# Side-chain swaps in a minibinder against PAI 1

A loop tryptophan, next to an arginine and on a surface rich in them, marked the binding site on protease synthase and sporulation negative regulatory protein PAI 1 from Micromonosporaceae.

Target sequence: MDADRIAEICTAAYRAAYRELLPPGYIERTAGICFGAARVARQVPADPPRWFGYQVAEEGDRLVGAAGGGLTRPGIGELHLIYLDPAERGRGLGTLLLDRVIAQIREAGGTEVWLSVFLGDGPGIGFYRSRGFQPMATVQADLSREDDHIRSLRMRRALR

Starting minibinder, 83 residues: MTPEEKLREIGKSEWAREEYPDEDFDAALLGFQLLRFPERRLVREKLADLELTDEDFDRLEAFKEEHREAFVALIREGVEEAR

All structures and outcomes here were predicted by a model, and none was measured. Each variant was built on and compared with the baseline, the best design up to that point. Swaps were always in the binder and were carried forward only where stated.

## Aspartate in place of Glu39

Aspartate at position 39 was expected to reduce affinity. The glutamate had formed salt bridges with target Arg39 and Arg42, whereas the variant could not be placed reliably. Aspartate kept the charge but was a carbon shorter, suggesting that reach mattered.

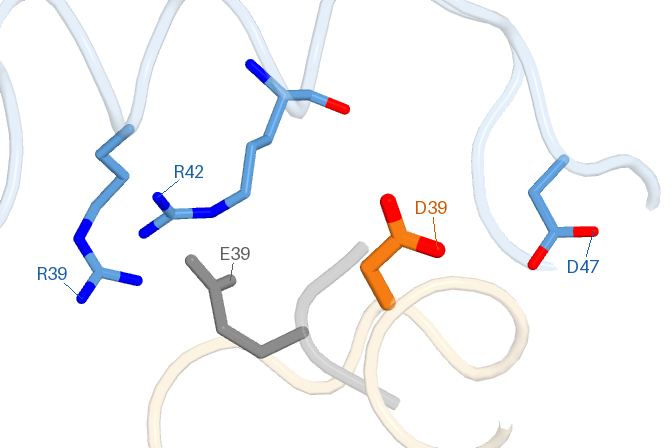
Aspartate (orange) in place of Glu39 (gray), overlaid on the earlier pose, with target Arg39, Arg42 and Asp47 in blue. These views use one predicted model apiece and draw its polar contacts as dashes; the text follows the consensus of the predictions, so the two can differ.

## Glutamate in place of Arg41, leucine in place of Asp58

Predicted affinity fell with Glu41 and Leu58 together. Binder Arg41 had paired with target Asp47, and binder Asp58 with target Arg50. The variant, which had no trustworthy pose, reversed one charge and removed the other, so either swap could have been responsible.

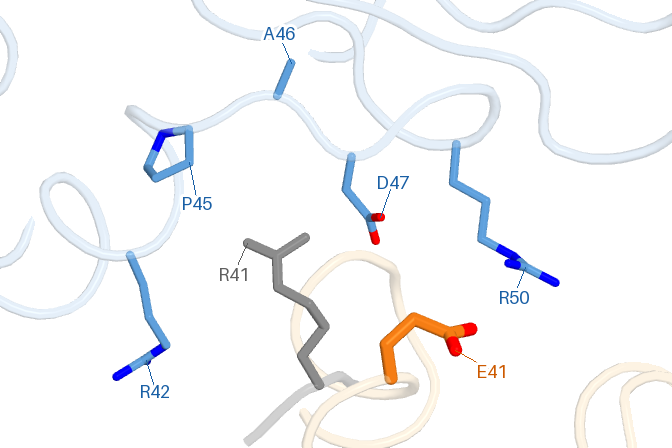
Glutamate in place of Arg41, with target Arg42, Asp47 and Arg50.

## Glycine in place of Phe37, phenylalanine in place of Leu42

Gly37 with Phe42 was expected to enhance affinity, and both entered the baseline. Phe37 had rested against target Arg50 and Trp51, which glycine only grazed. Phe42 lay against target Arg42, as leucine had. Binder Tyr20 gained contact with target Ile33, while binder Asp54 lost its bridge to Arg50. Less crowding near Trp51 or a flat ring beside arginine might have helped, but neither swap was tested alone.

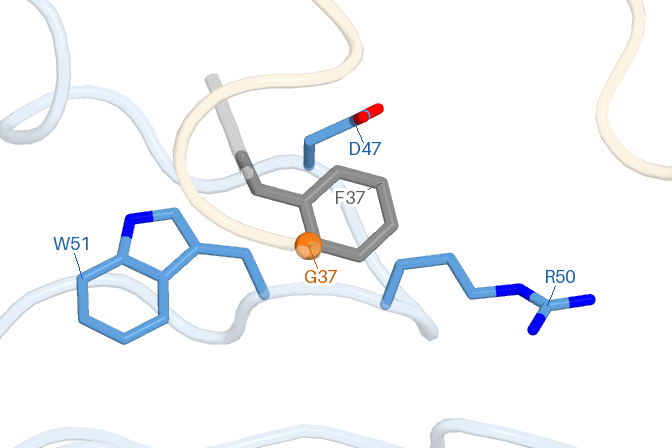
Glycine in place of Phe37, with target Asp47, Arg50 and Trp51.

## Glutamate in place of Gln33

A glutamate at position 33 reduced predicted affinity. Glutamine had nestled against target Ile33 and Leu143; glutamate instead formed a salt bridge with target Arg39. The charge pair apparently did not repay the lost nonpolar contact.

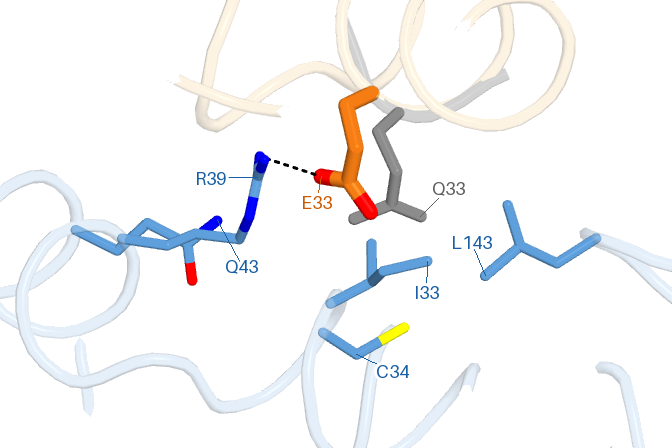
Glutamate in place of Gln33, with target Ile33, Arg39 and Leu143.

## Glutamate in place of Ala70

The swap to Glu70 enhanced computed affinity and was kept. Neither side chain touched the target consistently, so any effect was probably indirect. Binder Leu29, Asp58 and Glu61 gained contact with target Gln140, Arg73 and Thr72, respectively, while binder Arg68 lost packing and a hydrogen bond with Gln140.

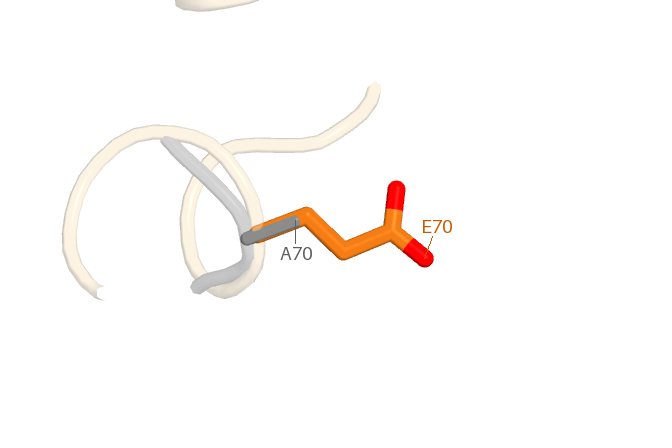
Glutamate in place of Ala70, with the old binder overlaid on the new pose and no target residue near enough to draw.

## Tyrosine in place of Gln33

With Tyr33, affinity was expected to drop. In this baseline, glutamine hydrogen-bonded to target Asp142 and touched Leu143. Tyrosine lay instead against target Ile33, Cys34 and Arg39, bonding to the Ile33 backbone, and binder Arg41 lost its bridge to target Asp47. Leaving the Asp142 loop may have cost more than the ring gained.

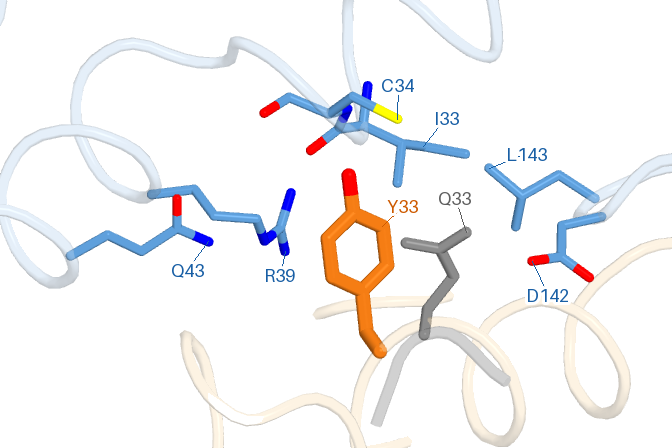
Tyrosine in place of Gln33, with target Ile33, Cys34, Arg39 and Asp142.

## Proline in place of Asp58, methionine in place of Ala62

Combining Pro58 and Met62 was expected to reduce affinity greatly. Proline kept contact with target Arg73 but gave up the salt bridge to target Arg50, and methionine only skimmed Arg73, where alanine had sat closely. Proline may also have strained the helix, though the two effects were not separated.

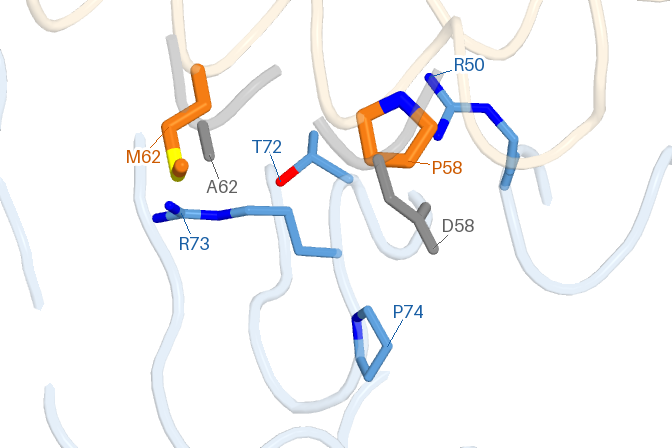
Proline and methionine in place of Asp58 and Ala62, with target Arg50 and Arg73.

## Serine in place of Asp54

Serine at position 54 lowered modelled affinity. Aspartate had only brushed target Arg50, and serine made no lasting contact. The contacts explained little, although longer-range attraction to the arginine may have been lost.

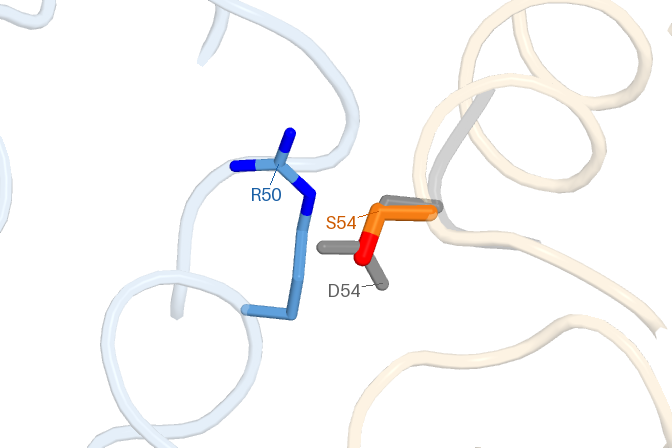
Serine in place of Asp54, with target Arg50.

## Isoleucine in place of Arg36

Ile36 was expected to enhance affinity and joined the baseline. Both old and new side chains leaned on target His80, but isoleucine did so without bringing positive charge to an arginine-rich surface, a plausible advantage. Binder Phe25 gained contact with target Ser144, and binder Gln33 a hydrogen bond to target Arg39. That arginine lost its bridge to binder Glu19 and its packing with binder Tyr20.

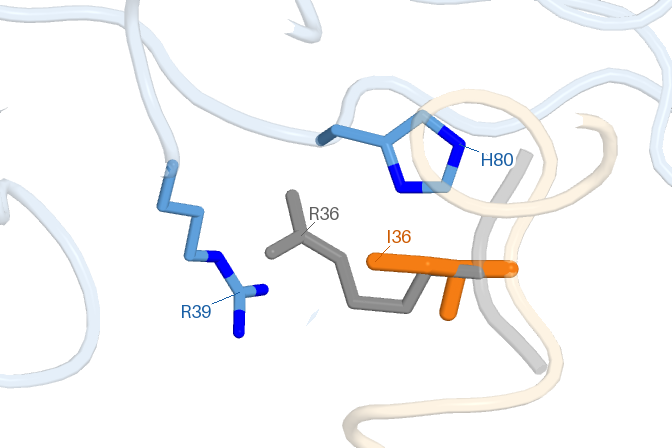
Isoleucine in place of Arg36, with target Arg39 and His80.

## Histidine in place of Asp24

Predicted affinity fell sharply with His24. Aspartate had lain against target Arg29 and hydrogen-bonded to it through the binder backbone; histidine held no stable contact. The binder shifted, losing the backbone bond between its Asp26 and target Ser144. Aspartate may have helped shape this binder loop.

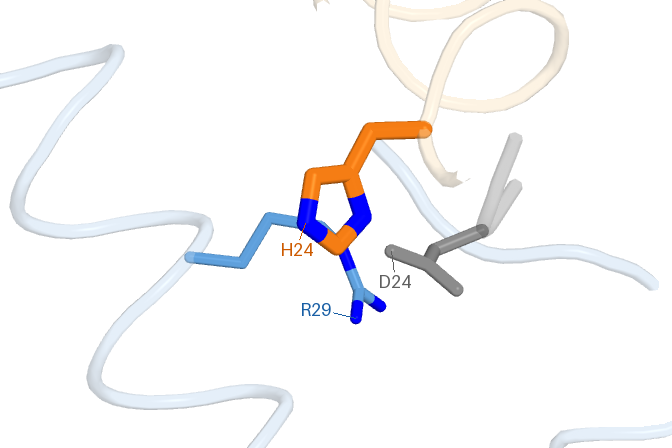
Histidine in place of Asp24, with target Arg29.

## Serine in place of Tyr20, alanine in place of Gln33

Ser20 plus Ala33 was expected to reduce affinity. Tyr20 had touched target Ile33, Gln33 had reached target Asp142 and Leu143, and both had hydrogen-bonded to target Arg39. Neither replacement kept a regular contact, and the pose moved. Both were probably too short, but their separate costs were unresolved.

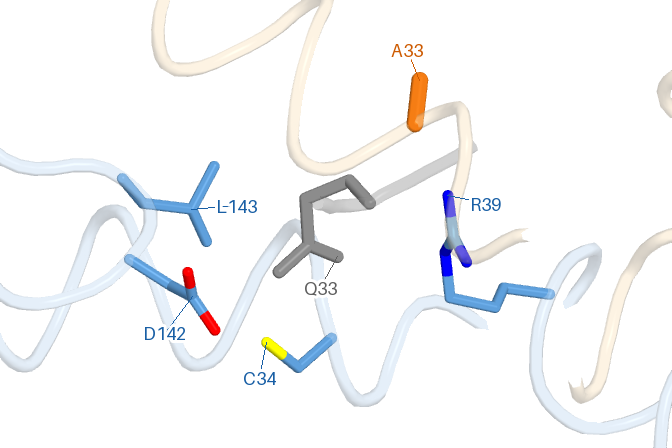
Alanine in place of Gln33, with target Arg39, Asp142 and Leu143.

## Leucine in place of Gly37, tyrosine in place of Arg40

A large reduction in affinity was predicted for Leu37 with Tyr40. Glycine had sat at the fringe of target Arg50, Trp51 and His80, and binder Arg40 had pressed against Arg50 despite their like charges. No dependable pose emerged. Renewed crowding at position 37 was possible, but tyrosine could equally have been the cause.

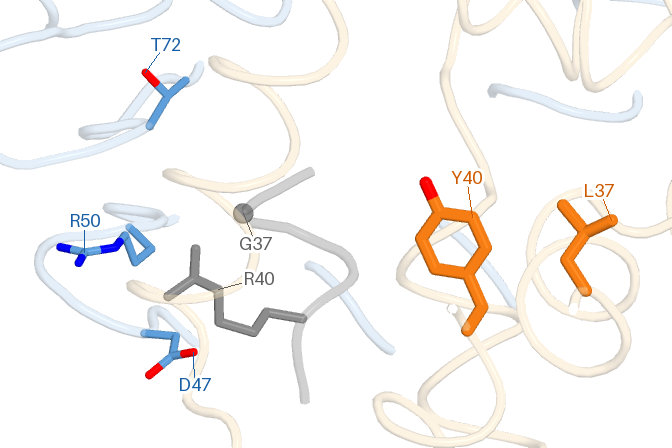
Leucine and tyrosine in place of Gly37 and Arg40, overlaid on the earlier pose, with target Asp47, Arg50 and Thr72.

## Glutamine in place of Glu61

Gln61 was expected to reduce affinity substantially. Glutamate had rested on target Thr72, whereas glutamine found no consistent partner. Binder Phe25 and Asp26 also lost contacts with the target loop around Ser144. Since the side chains were similar in size, the missing charge was the likely cause.

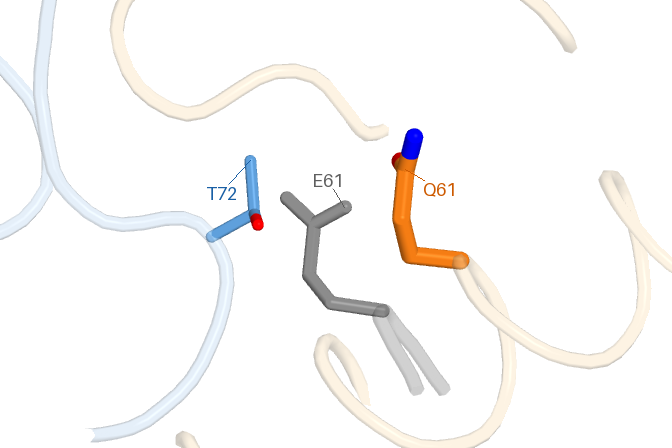
Glutamine in place of Glu61, with target Thr72.

## Arginine in place of Phe42

An arginine at binder position 42 greatly reduced computed affinity. It touched target Arg42, as the ring had, but set two positive charges side by side, which probably repelled each other. Binder Tyr20 also lost its hydrogen bond to target Arg39.

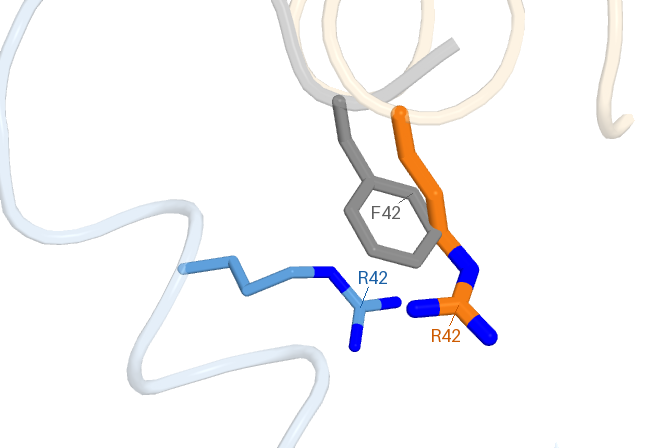
Arginine in place of Phe42, with target Arg42.

## Leucine in place of Glu39

Affinity was expected to fall steeply with Leu39. In this baseline, glutamate bridged to target Arg42 and hydrogen-bonded to target Gln43. Leucine could do neither, and the binder's placement became uncertain. Together with the aspartate variant, this suggested a need for both charge and length.

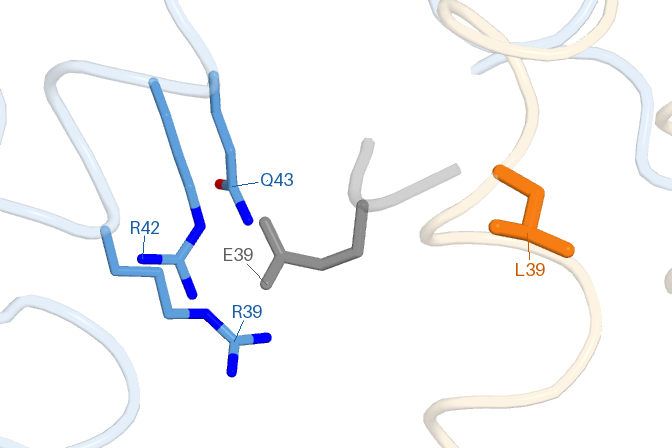
Leucine in place of Glu39, overlaid on the earlier pose, with target Arg39, Arg42 and Gln43.

## Arginine in place of Phe32, tyrosine in place of Arg68

Arg32 with Tyr68 was expected to reduce affinity markedly. Arg32 formed a salt bridge with target Asp142, which phenylalanine had scarcely reached. Tyr68 lay against target Gln140 but lacked arginine's bond to that backbone and its contact with target Val139. Contacts around binder Phe25 also rearranged. The new bridge evidently did not compensate, and neither swap could be singled out.

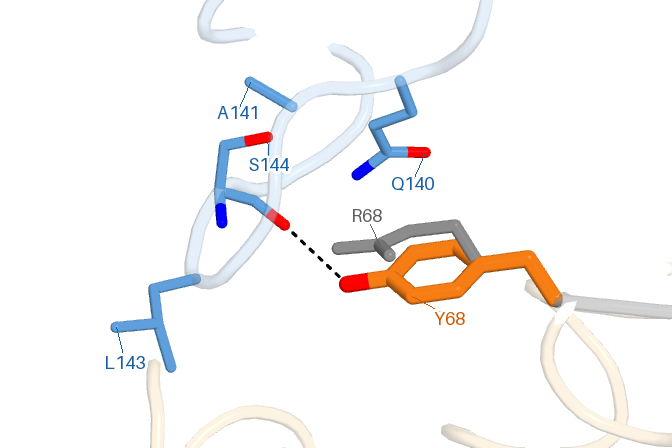
Tyrosine in place of Arg68, with the old binder overlaid on the new pose, beside target Gln140, Ala141, Leu143 and Ser144.

## Aspartate in place of Glu61

Shortening position 61 to aspartate reduced predicted affinity. It kept glutamate's contact with target Thr72, adding a hydrogen bond there and a salt bridge to target Arg73. Those gains did not explain the outcome, though binder Arg68 did lose its bond to the target Gln140 backbone.

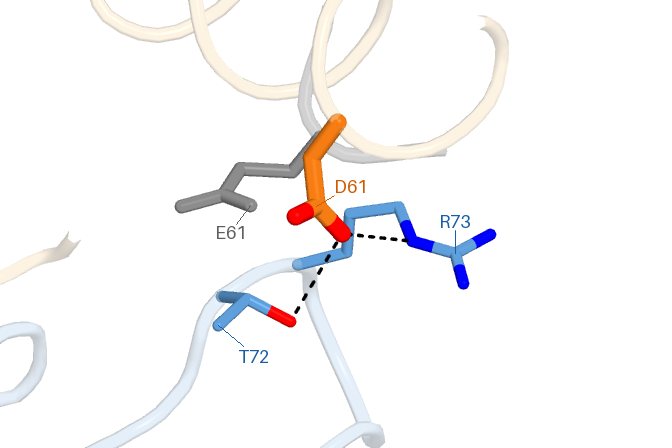
Aspartate in place of Glu61, with target Thr72 and Arg73.

## Alanine in place of Gln33, phenylalanine in place of Val72

Reduced affinity was expected from Ala33 with Phe72. Alanine gave up hydrogen bonds to target Arg39 and Asp142 and contact with Leu143. Phe72 just reached Asp142, whereas valine had no regular target partner. The result fitted the other losses of Gln33, although Phe72 may have contributed.

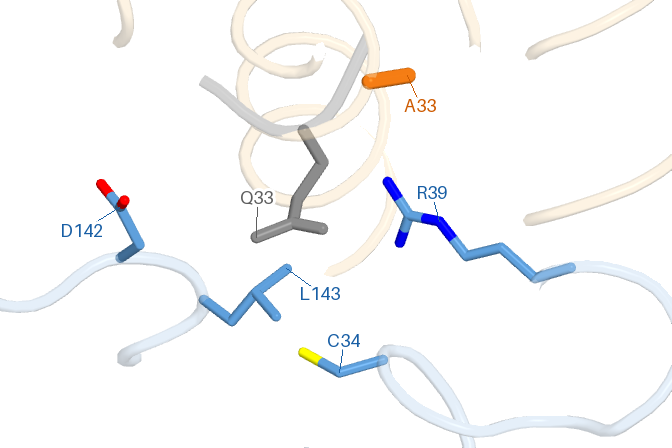
Alanine in place of Gln33, with target Cys34, Arg39, Asp142 and Leu143.

## The final design and what the target favored

The best design carried glycine in place of Phe37, phenylalanine in place of Leu42, glutamate in place of Ala70 and isoleucine in place of Arg36. Together they were expected to enhance affinity greatly over the start, and the interface was modelled with confidence.

Final sequence: MTPEEKLREIGKSEWAREEYPDEDFDAALLGFQLLIGPERRFVREKLADLELTDEDFDRLEAFKEEHREEFVALIREGVEEAR

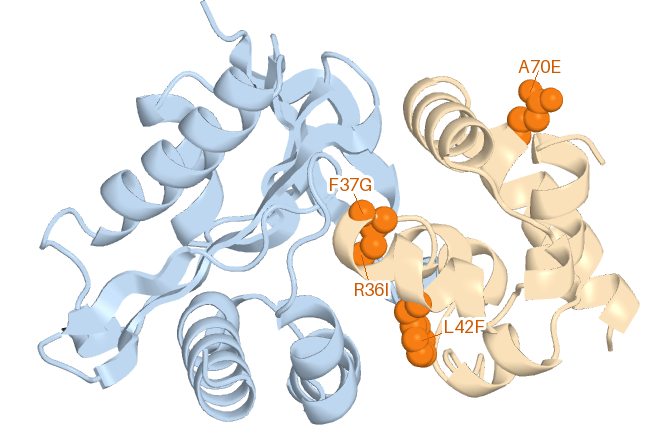
The whole final complex, with the target pale blue, the binder pale orange and side chains changed from the start as orange spheres.

The predictions favored binder acids facing the target's arginines: Glu39 at Arg42, Asp58 at Arg50, and the untested Glu65 and Glu66 at Arg154 and Arg73. Glutamate was also preferred at binder position 61, beside target Thr72, and at 70, outside the interface. Binder Arg41 supplied the opposite charge for target Asp47.

Around these charges, the predictions favored isoleucine at 36 against target His80, and glycine at 37 combined with an aromatic ring at 42 against target Arg42. Neutral, polar Gln33 linked target Arg39 to Asp142 and Leu143. The binder loop from Asp24 to Asp26 spanned target Arg29 and Ser144, while binder Arg68 held the target Gln140 backbone.

The predictions argued against positive charge at binder position 42, shortening or neutralizing Glu39 or Glu61, and replacing Asp24, Asp54 or Gln33. Bulk at 37 and proline at 58 were suspect, though tested only in paired swaps. A new salt bridge was not enough when it came at the expense of existing contacts.